Biochemist: The target is a tetratricopeptide repeat family protein from Cyanophyceae: MAGDSYQEGIAAVQAGDFPAAIQAFRRAVAEDPAHTEARYKLAWVLGMSGYLDPALAELEAVLAADPTHVAAHYNRGALLLQKAQLEAEVDGQLDLEVLRQAEAAFQTVMRLDPNDQRAYAFLTLVRRAIRNYQSPAQPSSRSDE

The starting binder is: MSEELREIFLELYEENRDYIYELLGTDDPEEAAEYFADKEKEGEKLDDDLKVLYIIAEIASKGGSITEFFRDE

Predicted starting complex, target first:
């Protein structure tokens, strides 16, 4: 009966039962709002399950408690990129503010862990996307006549 | 015209297609991603340019999905 909702969440992840993992990690966070690792796991499962805004909110809480949490900065950047991708499917337009937030997240990963190969690659890709957005005239114009 | 982030990533792959083919003998995204994954499993360090090619090949091979890159740790 000890408060081991966190361990239930871990077991549910290992069983591939993400709905149960979400419920267990939410209980762990409710029982101990300062449980940073439970919030991180909750954010991860929410993101894997497609709940991008709830995942971002949990990562923001993790980063408020631990601003040097490298994996949380990385996942925030990745979630922001996926959010920008999905919103562009609906709106037909990339959101520069979301792209700059993703850039800042990956820049922070590079400051905290300069050897992070995936963060470097994503930072490069985000900067390319921002540059394409900022083209002065016809940024996606075709070369044909 | 609207442009999706997925299309930007796929376009970046297309811009590097000749270089990928010269390097690997294939420009198929799934084969390129597998090549880089195998090299990483063997412990080979990829230089900065190859790291970028790796991730754009993986993204292209998955139709632009980023979800598989989330870290659980």
């Amino acid at each position: 009966m000890a408060g081991d909702s966190y361990q239930e969440g871990i077991a549910a992840v290992q069983a591939g039962d993400f709905p149960a993992a979400i419920q267990a990690f939410r209980r762990a966070v409710a029982e101990d709002p300062a449980h940073t690792e439970a919030r991180y796991k909750l954010a991860w499962v929410l993101g894997m399950s497609g709940y991008l805004d709830p995942a971002l909110a949990e990562l923001e809480a993790v980063l408020a408690a631990d601003p040097t949490h490298v994996a949380a900065h990385y996942n925030r950047g990745a979630l922001l990129l996926q959010k920008a991708q999905l919103e562009a499917e609906v709106d037909g337009q990339l959101d520069l503010e979301v792209l700059r937030q993703a850039e800042a997240a990956f820049q922070t990963v590079m400051r905290l862990d300069p050897n992070d190969q995936r963060a470097y690659a994503f930072l490069t890709l985000v900067r390319r996307a921002i540059r394409n957005y900022q083209s002065p005239a016809q940024p996606s114009s075709r070369s044909d006549e | 015209m609207s442009e999706e982030l997925r299309e930007i990533f796929l376009e970046l792959y297309e811009e590097n297609r000749d270089y990928i083919y010269e390097l690997l003998g294939t420009d198929d995204p799934e084969e390129a991603a597998e090549y880089f994954a195998d090299k990483e499993k063997e412990g080979e360090k990829l230089d900065d340019d190859l790291k970028v090619l790796y991730i754009i090949a993986e993204i292209a091979s998955k139709g632009g999905s980023i979800t598989e890159f989330f870290r659980d740790e």

Structural biologist: All the structures and binding outcomes here are computed predictions, with no experimental measurement behind them.

Biochemist: What does Phe70Leu do in the binder's C-terminal loop?

Structural biologist: Phe70 rests against the target's Gly47, Met48, Ala78 and Leu79. With leucine, predicted binding is about the same. Leu70 keeps most of those partners, trading Ala78 for Asn75, so a smaller hydrophobic side chain seems adequate. The starting design remains the incumbent, the one to beat.

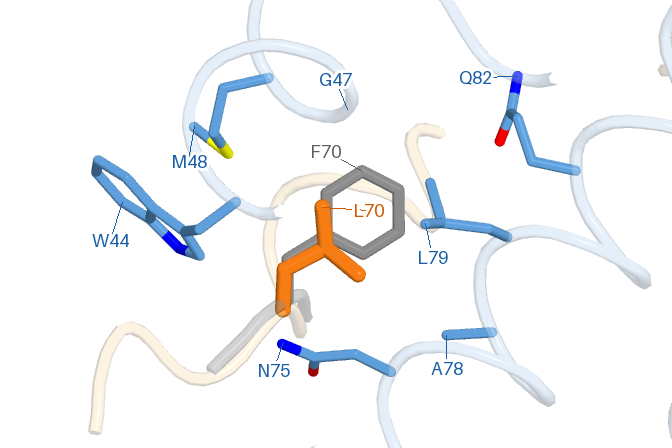
Phe70Leu, with the old side chain gray, the new one orange, and target residues including Met48, Ala78 and Leu79 blue. In every panel, a dashed line is a polar contact in that particular model; the text goes by what most predictions agree on, which may be fewer bonds.

Biochemist: What about Ile59Leu, in the binder's third helix?

Structural biologist: Ile59 only grazes target Leu125. The predicted effect is neutral. Leucine makes the same glancing contact, which probably leaves little for its shape to influence. The incumbent stays.

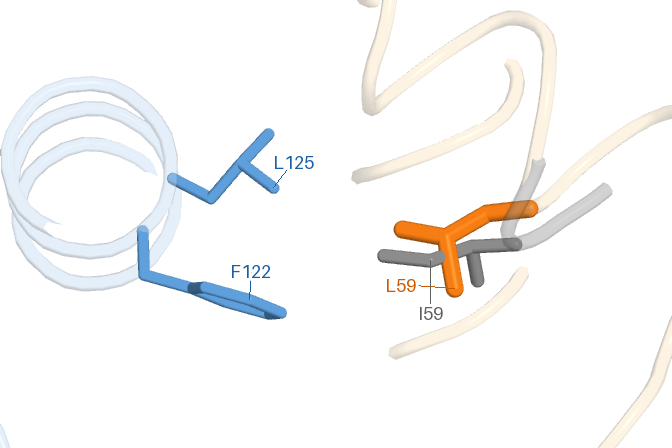
Ile59Leu beside target Phe122 and Leu125.

Biochemist: And Ile56Val, a turn earlier?

Structural biologist: Ile56 sits against target Leu125. Predicted affinity hardly moves, and isoleucine stays. Valine still reaches Leu125, suggesting that this hydrophobic contact can spare one carbon.

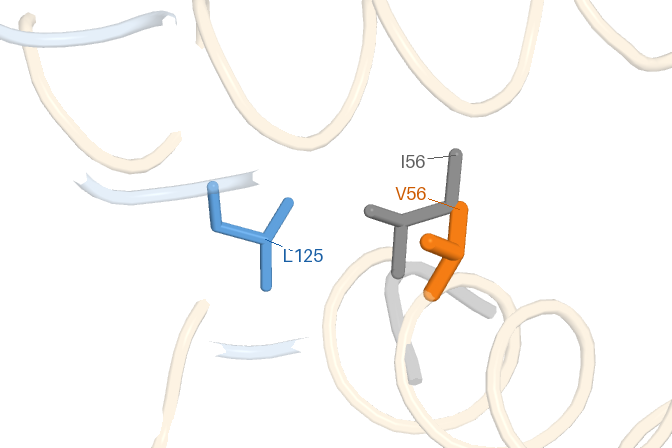
Ile56Val with target Leu125.

Biochemist: How does a variant with Lys51Phe and Arg71Phe fare?

Structural biologist: Lys51, in the third helix, touches target Gln117. Arg71, in the loop, hydrogen-bonds through its backbone to target Tyr40, Trp44 and Asn75, leans on Tyr74 and forms a salt bridge with Asp116. Predicted binding is much stronger, and this variant becomes the incumbent.

Phe51 covers both Gln117 and Arg118 of the target, while Phe71 keeps Tyr74 but gives up the polar contacts. Elsewhere, binder Arg6 pairs with target Glu89, and binder Ile66 engages target Gln85. The rings may bury surface more effectively than the flexible charged chains, but the gain cannot be assigned to either substitution alone.

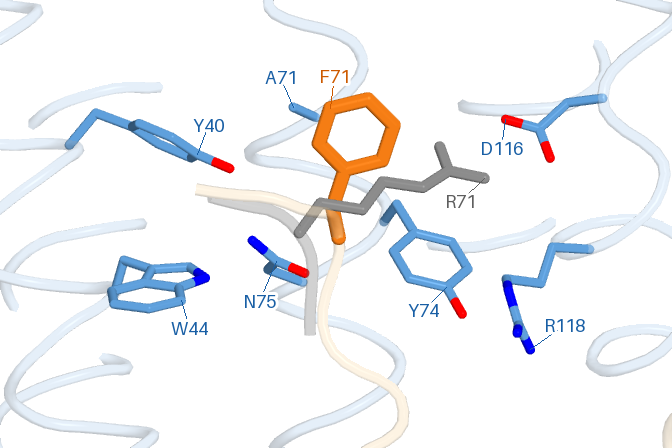
Arg71Phe among target Tyr40, Trp44, Tyr74, Asn75 and Asp116.

Biochemist: What happens with Ile8Val in the binder's first helix?

Structural biologist: Ile8 contacts target Arg128, Ala129 and Asn132. Predicted binding is essentially unchanged. Valine reaches the same residues, which probably explains the tie, and the incumbent stands.

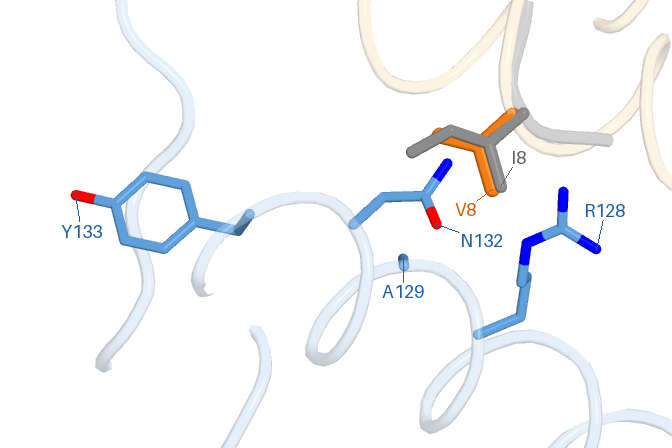
Ile8Val near target Arg128, Ala129 and Asn132.

Biochemist: Suppose Ile8Val comes with Glu11Ala?

Structural biologist: Ile8 has the partners just described, and Glu11, a turn along, brushes target Arg128 and Asn132. The pair is computed to be neutral and is not kept. Val8 preserves the packing, while Ala11 has no stable partner, so the glutamate's light contact appears dispensable here.

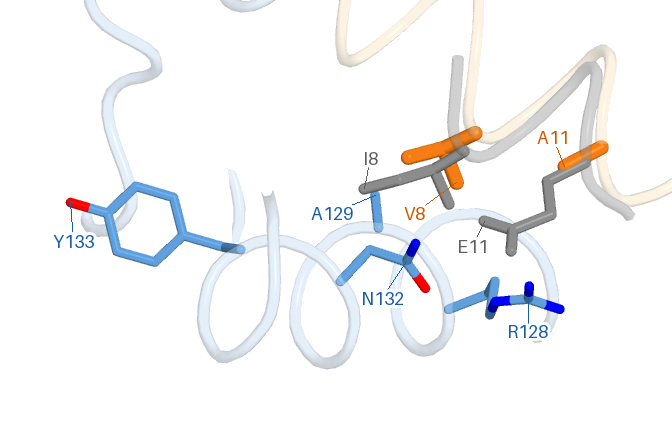
Ile8Val and Glu11Ala facing target Arg128, Ala129 and Asn132.

Biochemist: What about Leu5Phe together with Phe51Leu?

Structural biologist: Leu5, in the first helix, nestles against target Gln85, Leu94 and Leu99, and Phe51 lies on target Gln117 and Arg118. Predicted affinity falls sharply, so the incumbent stays. Phe5 loses Leu99, while Leu51 keeps both neighbors. A ring may fit poorly at position 5, or leucine may cover less surface at 51, and this variant cannot separate the two.

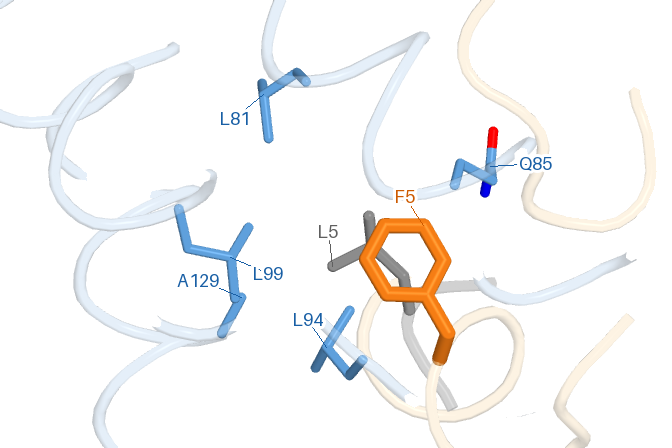
Leu5Phe among target Leu81, Gln85, Leu94 and Leu99.

Biochemist: And Phe51Asn by itself?

Structural biologist: That removes the ring from target Gln117 and Arg118. The predicted effect is negative, and Phe51 is retained. Asparagine still touches Gln117 and hydrogen-bonds to its backbone, but no longer reaches Arg118. A broad face against these long side chains seems worth more than the new hydrogen bond.

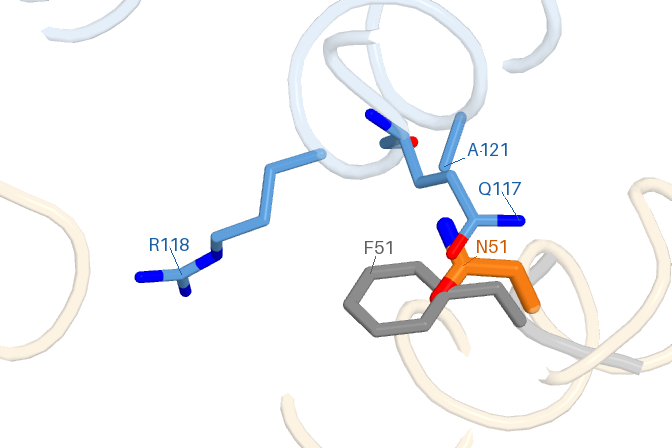
Phe51Asn with target Gln117, Arg118 and Ala121.

Biochemist: What does Glu73Asn do at the binder's very end?

Structural biologist: Glu73 forms a salt bridge with target Lys41. The substitution is predicted to boost binding, and it joins Phe51 and Phe71 in the incumbent. Asn73 hydrogen-bonds to Lys41 and settles against target Trp44. Binder Glu68 and Phe71 also gain contacts with target Met48 and Ala78, respectively. A neutral amide may suit this spot because target Glu37 is nearby, close enough in the starting design to repel Glu73.

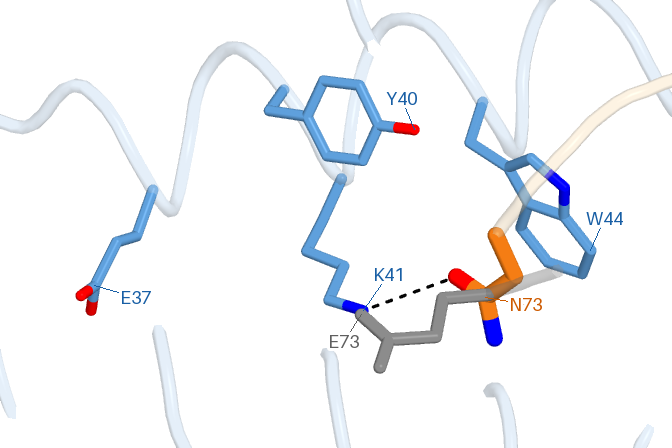
Glu73Asn beside target Glu37, Tyr40, Lys41 and Trp44.

Biochemist: How about Ile8Val paired with Glu68Ala?

Structural biologist: Ile8 now touches target Ala129 and Asn132, and Glu68, in the loop, lies against target Met48. Predicted binding is weaker, so neither is adopted. Val8 trades Ala129 for Arg128, and Ala68 makes no lasting contact. Valine's earlier neutrality points toward the lost Met48 packing, though that evidence comes from a different incumbent.

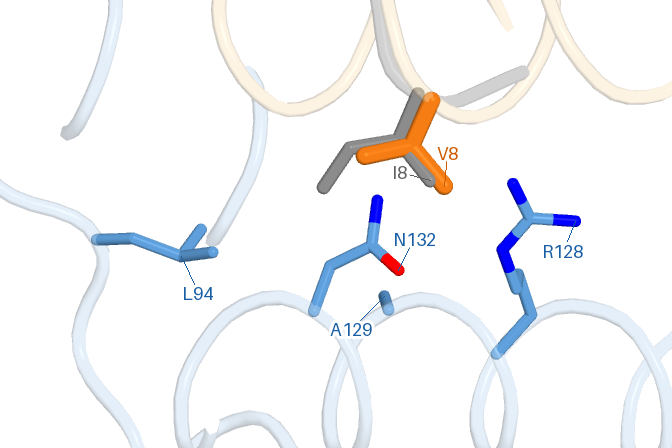
Ile8Val with target Leu94, Arg128, Ala129 and Asn132.

Biochemist: What comes of Asp48Ser with Asp72Glu?

Structural biologist: Asp48, in the third helix, hydrogen-bonds to target Gln117 and touches Tyr120. Asp72 sits where Arg71 does in the starting design, against target Tyr74 with its backbone bonded to Tyr40 and Asn75. The combination is computed to be unfavorable and is dropped. Ser48 keeps Tyr120 but loses the hydrogen bond, and Glu72 adds a backbone bond to target Trp44 but brings its charge near target Asp116. The missing bond, the repulsion or both could be responsible.

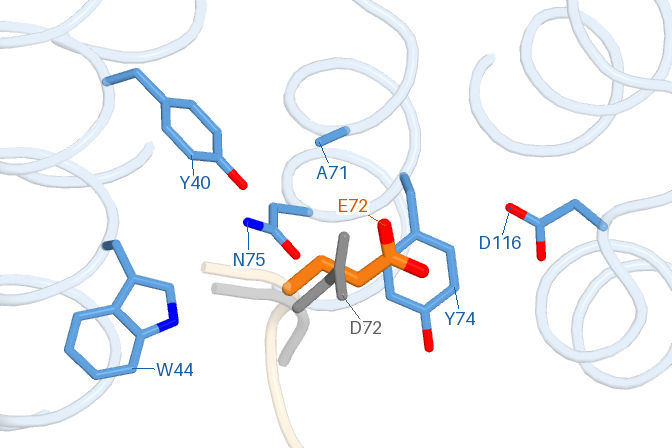
Asp72Glu among target Tyr40, Trp44, Tyr74, Asn75 and Asp116.

Biochemist: And Glu3Arg with Leu5Met, near the binder's N-terminus?

Structural biologist: Glu3 skims target Gly92 and Leu94, while Leu5 contacts target Leu81, Gln85 and Leu94. Predicted affinity falls, leaving the incumbent in place. Arg3 reaches target Asn132 and Ala137, and Met5 adds target Ala84 and Leu99. Those extra contacts do not explain the decline, although binder Ile56 does lose its hold on target Leu125.

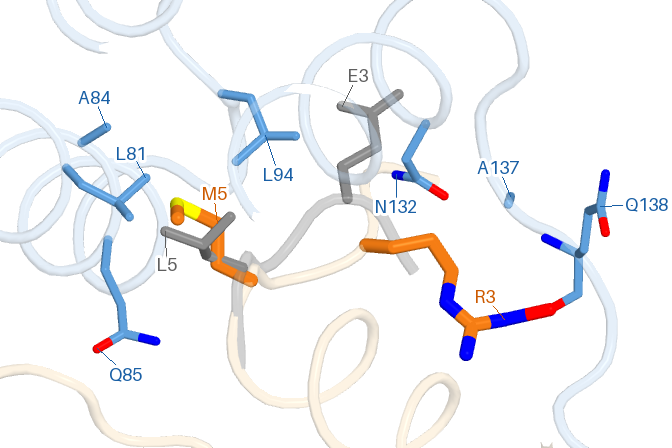
Leu5Met and Glu3Arg with target Leu81, Gln85, Leu94, Asn132 and Ala137.

Biochemist: What about Leu5Glu and Phe71Ser?

Structural biologist: Leu5 has the same partners, and Phe71 by now occupies the target patch of Gly47, Met48, Ala78 and Leu79, originally held by Phe70. This variant is predicted to diminish binding and is set aside. The binder shifts on the target, with Glu5 only just reaching target Ala88 and Glu89. Ser71 leaves the patch for target Tyr74, making backbone bonds to Tyr40, Trp44 and Asn75. Both substitutions remove hydrophobic packing, so either could plausibly account for the loss.

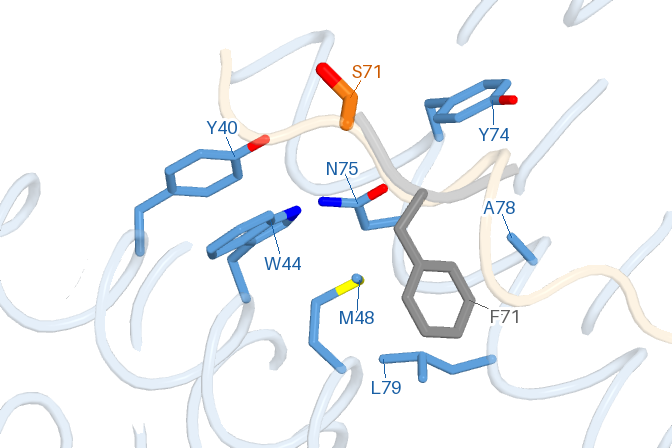
Phe71Ser amid target Trp44, Met48, Tyr74, Asn75, Ala78 and Leu79.

Biochemist: What does Asp72Glu do alone?

Structural biologist: Asp72 rests on target Tyr74, with backbone bonds to Tyr40 and Asn75. The predicted effect is negative, so aspartate stays. Glutamate keeps those contacts, but its extra methylene carries the carboxylate close to target Asp116. Repulsion is the likely cost, and it could also explain the result alongside Asp48Ser.

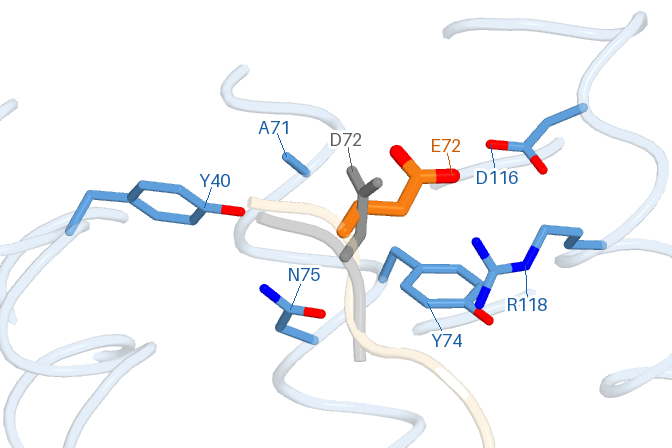
Asp72Glu near target Tyr40, Tyr74, Asn75 and Asp116.

Biochemist: How does Phe51Tyr with Asp72Ile compare?

Structural biologist: Phe51 covers target Gln117 and Arg118, and Asp72 has the contacts just mentioned. Predicted affinity holds roughly level, and the incumbent remains. Tyr51 keeps both partners. Ile72 preserves the aspartate's contacts, adding target Ala71 and a backbone bond to Trp44. Unless opposing effects cancel, position 51 accepts either ring and position 72 needs no charge, which fits a residue that hydrogen-bonds through its backbone.

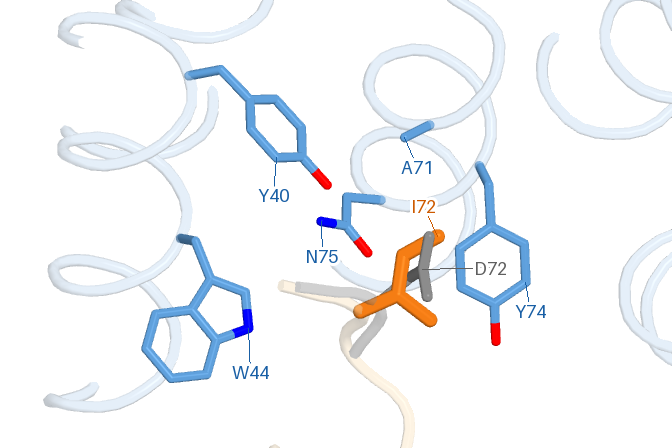
Asp72Ile with target Tyr40, Trp44, Ala71, Tyr74 and Asn75.

Biochemist: And Ile56Phe?

Structural biologist: Ile56 presses against target Leu125. With phenylalanine, predicted binding is much weaker, and the substitution is not kept. The ring loses Leu125 and only grazes target Ala121 and Thr124, while binder Leu12 also parts from Leu125. Since valine is tolerated, the ring is probably too bulky and disturbs the surrounding packing.

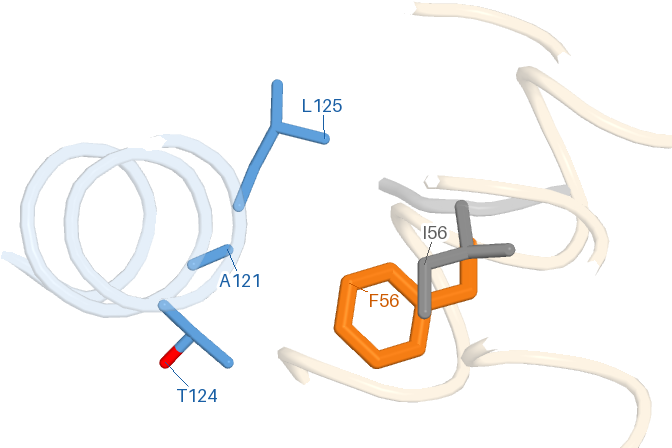
Ile56Phe beside target Ala121, Thr124 and Leu125.

Biochemist: Which design comes out best overall?

Structural biologist: The one carrying Lys51Phe, Arg71Phe and Glu73Asn, whose predicted binding is much stronger than the starting design's, with a confidently modelled interface. Its sequence is: MSEELREIFLELYEENRDYIYELLGTDDPEEAAEYFADKEKEGEKLDDDLFVLYIIAEIASKGGSITEFFFDN

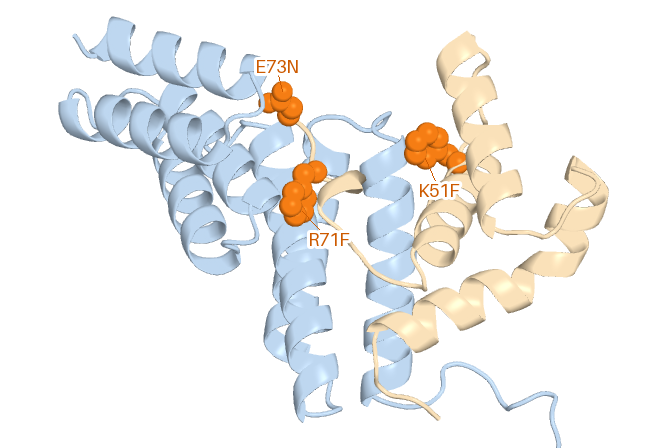
The final complex, with the target pale blue, the binder pale orange, and side chains that differ from the start as orange spheres.

Biochemist: So what does this target want from a binder?

Structural biologist: The predictions favor hydrophobic contacts from two helices, plus a tail held by packing and backbone hydrogen bonds. On the binder's helices, they favor an aromatic ring at 51 against target Gln117 and Arg118, and a compact branched side chain at 56 against target Leu125. Leucine at 5 suits target Leu81, Gln85 and Leu94, though its replacements all come paired with other substitutions. Binder Phe9, Leu12, Val52, Ile55 and Ile66 add packing, and Glu15 pairs with target Arg128, but no variant tests them.

In the tail, the favored arrangement has Phe71 on the hydrophobic patch around target Met48 and Leu79, the backbone of residue 72 bonded to target Tyr40 and Asn75, and a neutral amide at 73 beside target Lys41 and Trp44. Binder Asp48 and Glu68 may also be worth keeping.

The predictions argue against a bulky ring at 56, a small polar residue at 51, and an acid at 72 long enough to approach target Asp116. They also disfavor making positions 5 and 71 polar together.